Side-chain swaps in a nanobody against an Enterococcus FeS cluster biogenesis protein

A loop asparagine sits at the centre of the modelled binding site on the target, an FeS cluster biogenesis domain-containing protein from Enterococcus. Nothing here rests on binding measurements: all structures and effects are predictions.

Target sequence: MLTLEISPEVAKKITDFKGPNERILLDHEDGQGPFVDHAISCQLNPNFSLLFVDQTYTDAELSDYKLKVETNIGPIFLKESATRLLDQDNRLVIEPTYKRVQLKSDGGILAQDIAFVKKSKDTIRG

Starting nanobody: QVQLVESGGGLVQVGGSLRLSCVVSGSIFSRSAAGWYRQAPGKRREMVADIYLGGRKEYAGSVKGRFTISRDNAKKTSYLQMNNVKPEDTGVYYCRLFRSRSYWGQGTQVTVSS

Predicted structure:
Amino acid sequence: MLTLEISPEVAKKITDFKGPNERILLDHEDGQGPFVDHAISCQLNPNFSLLFVDQTYTDAELSDYKLKVETNIGPIFLKESATRLLDQDNRLVIEPTYKRVQLKSDGGILAQDIAFVKKSKDTIRG
Amino acid sequence: QVQLVESGGGLVQVGGSLRLSCVVSGSIFSRSAAGWYRQAPGKRREMVADIYLGGRKEYAGSVKGRFTISRDNAKKTSYLQMNNVKPEDTGVYYCRLFRSRSYWGQGTQVTVSS
Repeated sequence: MLTLEISPEVAKKITDFKGPNERILLDHEDGQGPFVDHAISCQLNPNFSLLFVDQTYTDAELSDYKLKVETNIGPIFLKESATRLLDQDNRLVIEPTYKRVQLKSDGGILAQDIAFVKKSKDTIRG
Repeated sequence: QVQLVESGGGLVQVGGSLRLSCVVSGSIFSRSAAGWYRQAPGKRREMVADIYLGGRKEYAGSVKGRFTISRDNAKKTSYLQMNNVKPEDTGVYYCRLFRSRSYWGQGTQVTVSS
């Protein structure tokens, strides 16, 4: 069972960014789910993002995020295909040179620049 | 080596208050979520309250407004303040510490008498 530890510095960023009643997803592009980015953008890097998804999305719409990982900042959900991209023990940390959020393991850097993104159906209306 | 020691349990009258403490031996405390869980006889252990790294708190619906979780990182201690206790709050209360896996105390009995 894979693990994900959140460093104190990243935990503060998450706490500052997260709104009430949002689900946190550690997302990667695999062509599935409601947040599919077109394959054109995939060539830049093997990207992960933290998505903060409010209750305007239903459980059925988020059904691809079946892998629940309990962490020291609460549950984070992933697609099962992420198990092929991650190691057993993973960490989110602040990289010291540019202060970017990185996903790491003992085997090295798994993703360089983890973006924080809000997802809500309500943000589109005026 | 990590040890979690609960204290503060005992007998309390309905409507009364009780404070549970969990002292952690080890540096892991400052990088971990802390929680309180309880188990009544014949039931599964259930979450009562969690305080995550970063300070966010979550409560079981049955205790919201009555119980408060807090932590003191300098003392490596988490607390559960139980106010307006009810008979259904009776059970063994376990301290939990979680960074990537769980560490559990041995539990402290809380008995609410009518």

Numbering runs sequentially along each chain, not by an antibody scheme. The asparagine, target N72, meets R31 and A33 of the binder's CDR1 loop and Y52 and L53 of CDR2, while CDR3 reaches the target glutamates E5 and E70. Each mutant makes swaps in the working design, the best binder so far, which is initially the starting nanobody.

The first mutant is A33I+R99Q. Binder A33 rests against target N72, and R99 in CDR3 forms a salt bridge with target E5. The pair is predicted to impair binding severely, and no reliable complex emerges. Isoleucine may crowd the target loop, although its effect cannot be separated from that of the glutamine.

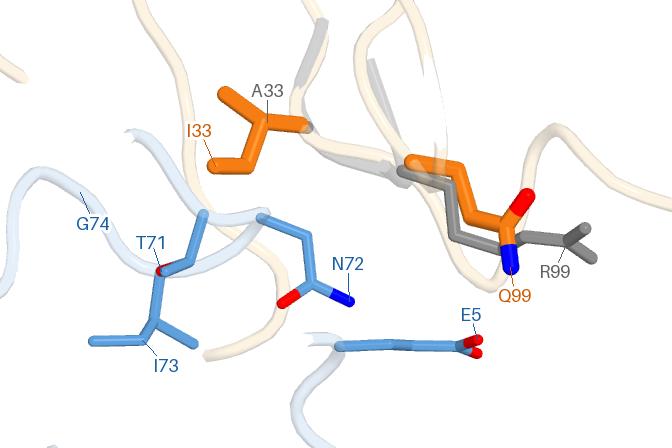
R99Q and A33I overlaid on the earlier pose near target E5 and N72, with old side chains gray, new ones orange and target residues blue. In every panel, a dashed line is a polar contact in that particular model; some don't hold up in repeat predictions, and the text doesn't count them.

Y52N+S100Q replaces a tyrosine that lies across target N72, I73 and G74, and a CDR3 serine that grazes target T3. This mutant is predicted to impair binding greatly, leaving the nanobody's placement uncertain. Asparagine probably cannot cover the loop as a broad aromatic ring does.

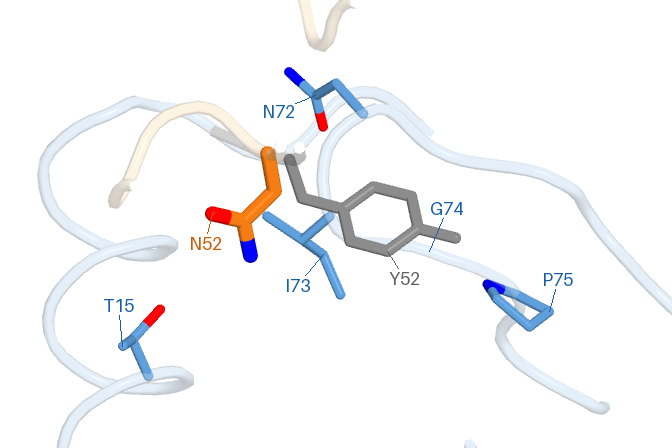
Y52N overlaid on the earlier pose beside target N72 to P75.

In R31K+Y52R+F98S, the same tyrosine changes along with R31, which touches target P8 and hydrogen-bonds to N72 through its backbone, and F98, a CDR3 residue against target E70 and T71. Together they are predicted to impair binding sharply. No dependable arrangement is found, perhaps because two packing rings give way to polar side chains.

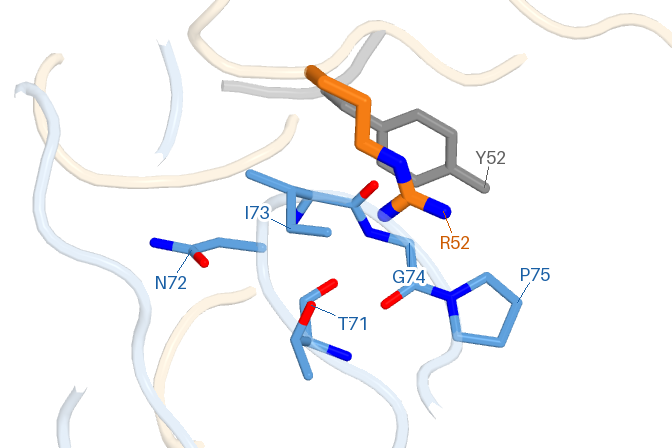
Y52R superimposed on the earlier pose near target T71 to P75.

R96L+F98V+S100D alters CDR3, where R96 pairs with target E70, F98 meets E70 and T71, and S100 skims T3. The combination is predicted to impair binding heavily, and its contacts cannot be assigned. Removing a positive charge and adding a negative one plausibly suits this acidic part of the target poorly.

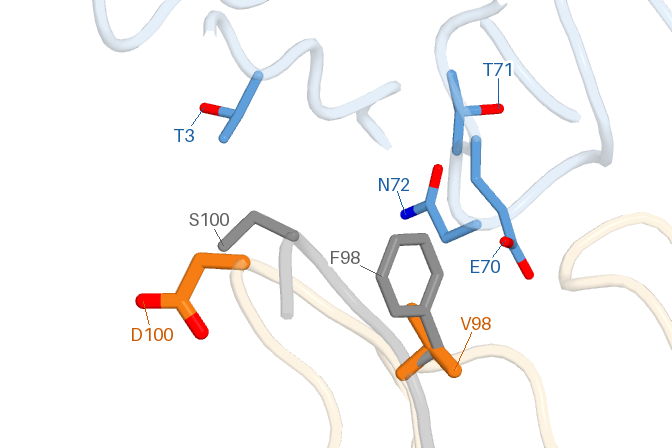
F98V and S100D placed on the earlier pose with target T3, E70, T71 and N72.

L53W+G54T acts on CDR2. Binder L53 contacts target P8, A11 and N72 and shares a backbone hydrogen bond with N72, while G54 just reaches target T15. These swaps are predicted to impair binding by a wide margin. The complex is unresolved, and there may be too little room between the target's helix and loop for the added bulk.

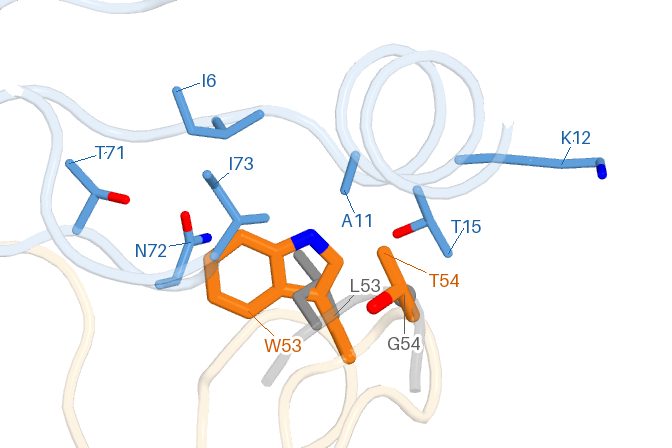
L53W and G54T overlaid on the earlier pose near target A11, T15 and N72.

Binder R56, in CDR2, lies against the like-charged target K18 and hydrogen-bonds to the backbone of target I73. R56P+R96Y+F98P replaces it and both residues facing target E70, and is predicted to impair binding severely. No trustworthy pose results. Prolines restrict the backbone and could distort both binder loops, while tyrosine cannot keep the salt bridge.

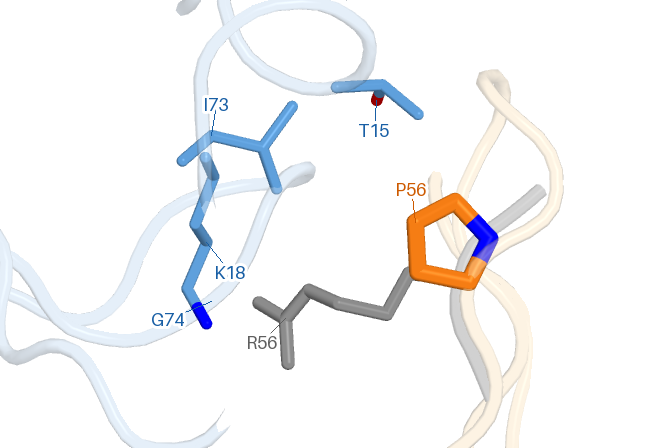
R56P placed on the earlier pose beside target T15, K18, I73 and G74.

Y52H+L53Y changes the two neighbours that hold target N72 to G74. It is predicted to impair binding strongly, with no clear docking position. Both new residues have rings, so aromatic character alone appears insufficient, and size and shape may matter more.

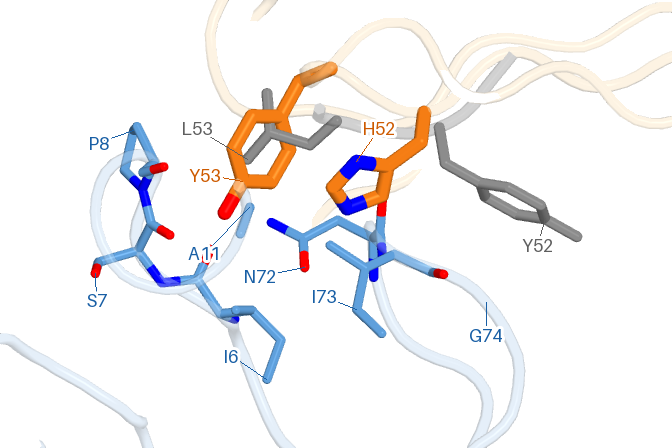
L53Y and Y52H superimposed on the earlier pose near target P8, A11 and N72 to G74.

With Y52N+R96Y+F98Q, the swaps fall on residues that together span target E70 to G74. A large impairment of binding is predicted, and the interface is left undefined. Losing two packing residues and a charge pair at once is a likely cause.

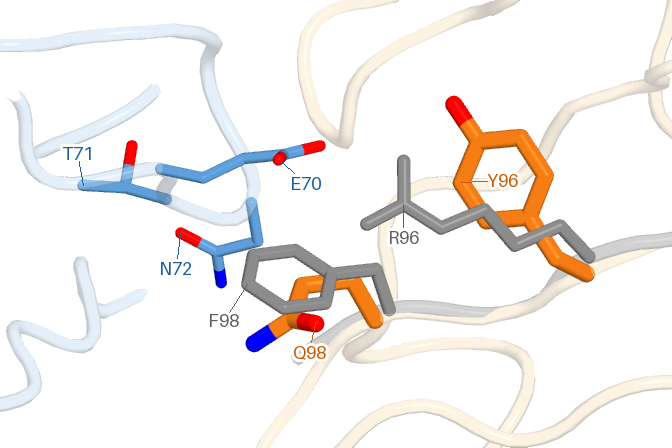
F98Q and R96Y overlaid on the earlier pose beside target E70, T71 and N72.

R31Y+Y52W+R56K exchanges the residues lying against target P8, the N72 loop and K18, respectively. Although the latter two swaps keep their chemical class, the mutant is predicted to impair binding greatly. Its placement is too uncertain for contacts to explain why.

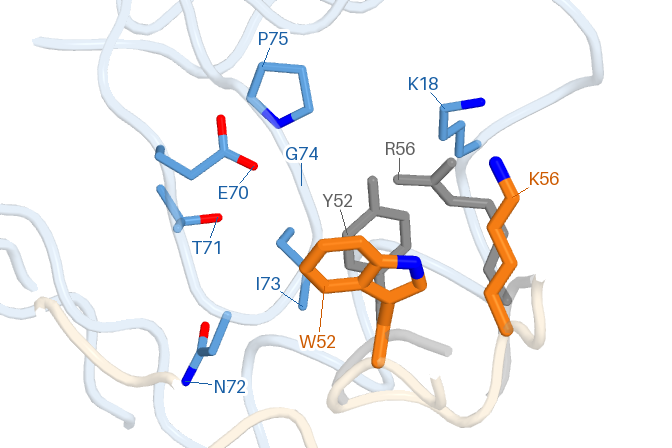
Y52W and R56K with target K18 and E70 to P75.

R56E+F98M reverses the charge beside target K18 and replaces the ring against target E70 and T71. This pair is predicted to improve binding and becomes the working design. Binder E56 forms a salt bridge with K18, and M98 keeps the phenylalanine's packing partners, although the hydrogen bond to target I73 and the contact of L53 with target P8 are lost. Turning repulsion into attraction is the likeliest reason, but neither swap is tested alone.

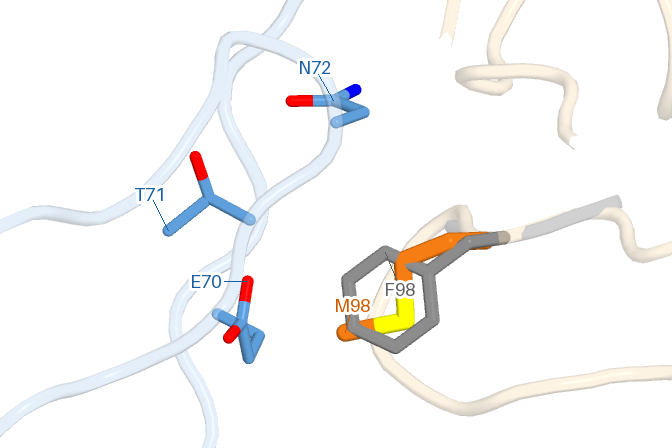
F98M beside target E70, T71 and N72.

On this new background, Y52W+L53A+G54D changes the tyrosine on target I73 and G74, the leucine on target A11 and N72, and the glycine near target T15. The swaps are predicted to impair binding severely, and no convincing complex forms. A larger ring, a shortened neighbour and the loss of glycine's flexibility may together spoil the fit of CDR2.

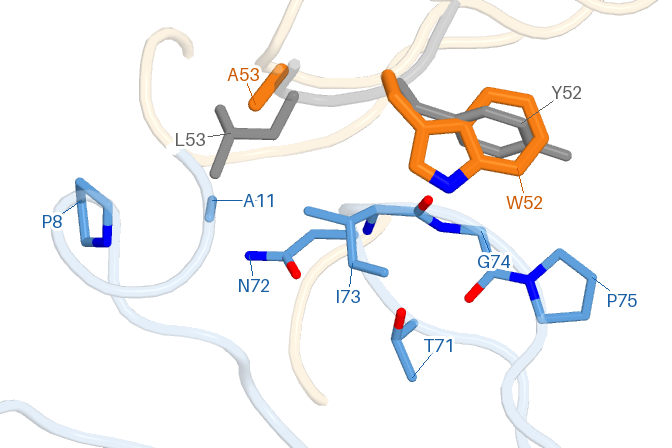
Y52W and L53A placed on the earlier pose near target P8, A11 and T71 to P75.

L53F+G54I+R99K alters the same leucine and glycine beside the target helix, plus the arginine paired with target E5. It is predicted to impair binding sharply, without a reliable pose. Since lysine preserves the charge, crowding in CDR2 seems the likelier cause, as with L53W+G54T.

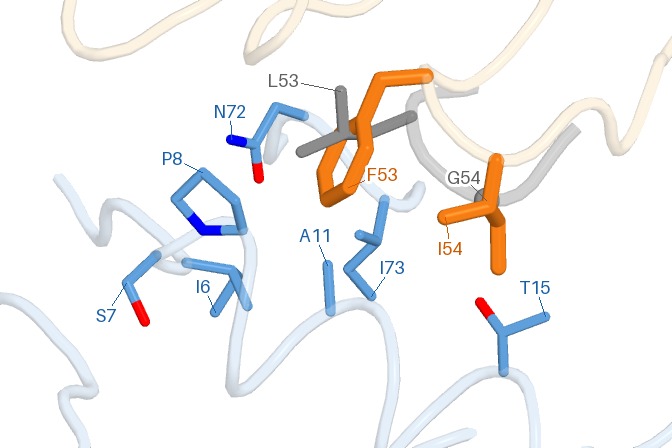
L53F and G54I overlaid on the earlier pose near target P8, A11, T15 and N72.

R31S+A33S+Y52L replaces R31, which in the working design adds a salt bridge with target E5 to its earlier contacts, A33 on target N72, and Y52 on target I73 and G74. Binding is predicted to be greatly impaired. The new contacts are unknown, but shorter side chains at 31 and 52 probably leave the target less well covered.

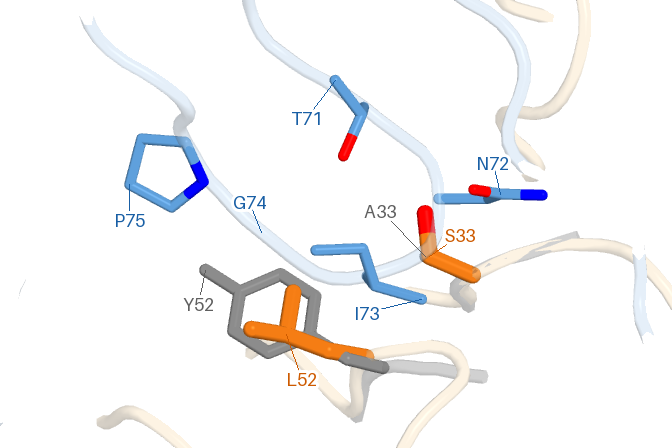
Y52L and A33S superimposed on the earlier pose beside target T71 to P75.

S32R+Y52V+M98E involves a CDR1 serine that brushes target N72, the tyrosine on target I73 and G74, and the methionine on target E70 and T71. This set is predicted to impair binding heavily and yields no settled interface. The glutamate could be repelled by E70, while the arginine may not fit and the valine offers little surface.

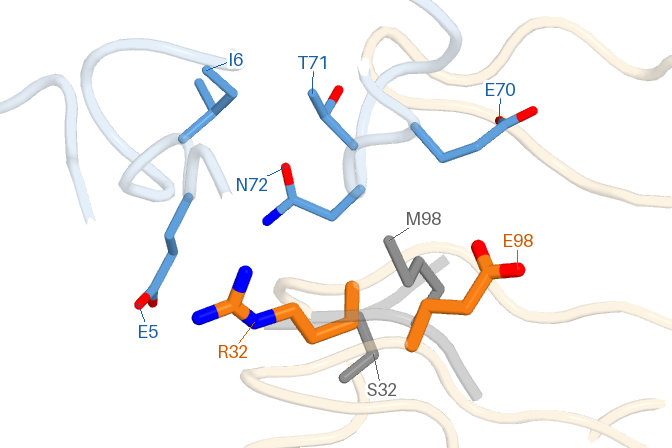
M98E and S32R placed on the earlier pose near target E5 and E70 to N72.

R96K+M98V+R99S is confined to CDR3. In the working design R96 has no persistent partner, M98 lies on target E70 and T71, and R99 pairs with target E5. The mutant is predicted to improve binding, and all three swaps are carried forward. Binder K96 forms a salt bridge with E70, V98 retains the packing, and S99 only grazes target L4 and N72. Both R99 and R31 lose their bridges to E5, and L53 leaves target A11. The regained E70 pairing or a less bulky CDR3 may outweigh those losses.

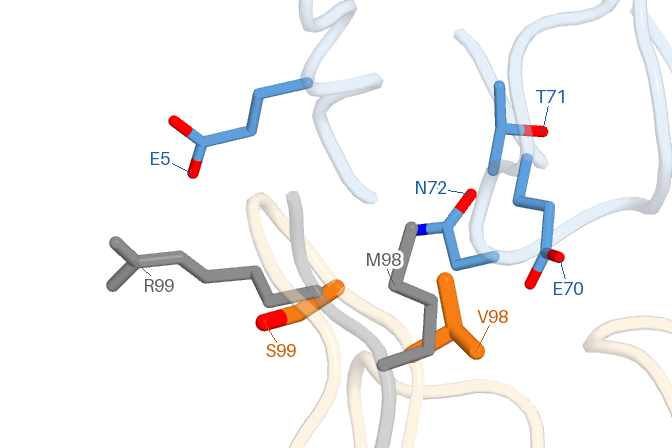
M98V and R99S with target E5, E70, T71 and N72.

V98M+S99R reverts the valine on target E70 and T71 and the serine near target L4 and N72, keeping K96. The reversal is predicted to impair binding and is not retained. Binder M98 has the same partners as valine and R99 recovers its salt bridge with target E5, so the contacts do not explain the loss. The comparison does suggest that V98 and S99, as a pair, contribute to the preceding gain.

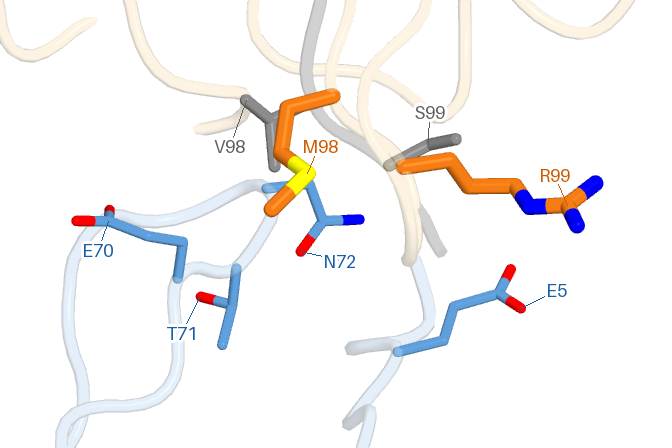
V98M and S99R near target E5 and E70 to N72.

K96R+V98F+R101K changes the lysine paired with target E70, the valine on target E70 and T71, and a CDR3 arginine with no lasting target contact. These swaps are predicted to improve binding and enter the working design. Binder R96 keeps the salt bridge, F98 only lightly meets target T71 and N72, and K101 has no regular partner. Elsewhere, Y52 extends onto target P75, and both S99 and the backbone of S100 gain hydrogen bonds to target E5. The benefit may therefore come indirectly, from how the loops settle.

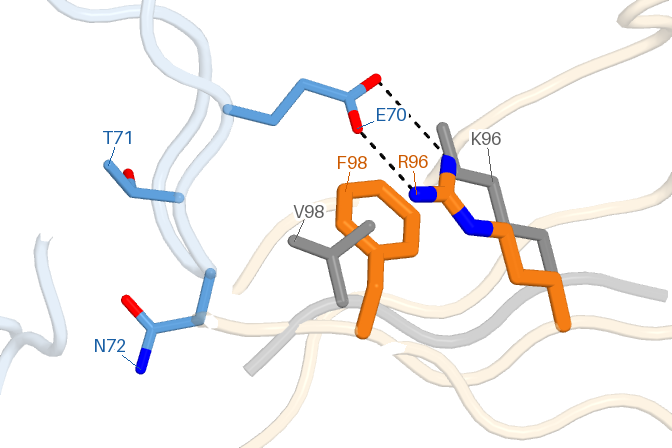
V98F and K96R beside target E70, T71 and N72.

Y52V+E56W replaces the tyrosine now covering target I73, G74 and P75 and the glutamate paired with target K18. It is predicted to impair binding severely. Binder V52 reaches only I73, and W56 rests on target P20. Although L53 and F98 gain packing on target A11 and T71, the serines lose their hydrogen bonds to target E5. Reduced loop coverage and the missing salt bridge probably shift the whole interface.

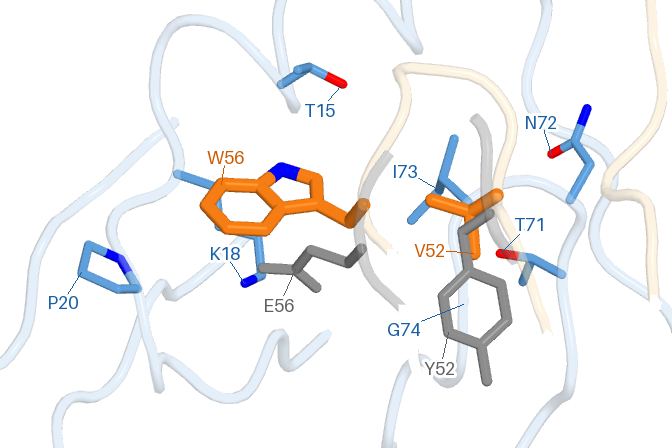
Y52V and E56W with target K18, P20 and T71 to G74.

The best design overall is the one produced by K96R+V98F+R101K. Because positions 96 and 98 return to their original residues, it differs from the start only by R56E+R99S+R101K, a combination predicted to improve binding greatly.

Final nanobody: QVQLVESGGGLVQVGGSLRLSCVVSGSIFSRSAAGWYRQAPGKRREMVADIYLGGEKEYAGSVKGRFTISRDNAKKTSYLQMNNVKPEDTGVYYCRLFSSKSYWGQGTQVTVSS

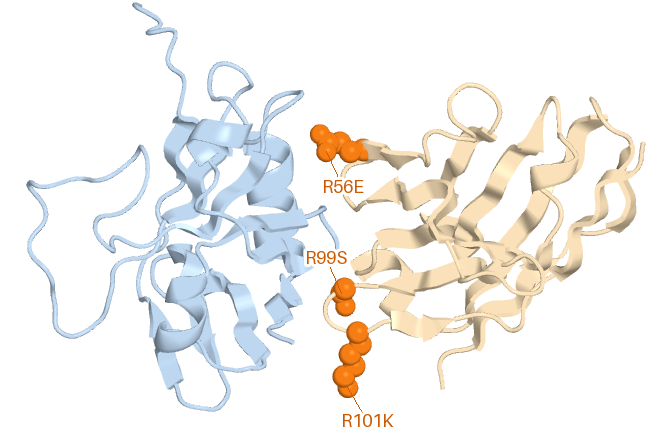
The final complex, with the target pale blue, the binder pale orange and side chains that differ from the start as orange spheres.

The predictions favor a binder that fits closely around target N72, with backbone hydrogen bonds from R31 and L53, a small alanine at 33, and a tyrosine at 52 spread over target I73 to P75. Around this core they favor complementary charges: glutamate at binder position 56 for target K18, and arginine or lysine at 96 for target E70. Position 98 accepts hydrophobic phenylalanine, methionine or valine in suitable backgrounds. Serines at 99 and 100 can engage target E5 through hydrogen bonds, so a salt bridge there appears unnecessary. The changes to avoid are replacing Y52, adding bulk at 33, 53 or 54, putting proline at contact positions and placing acidic residues in CDR3, although each is seen only alongside other swaps.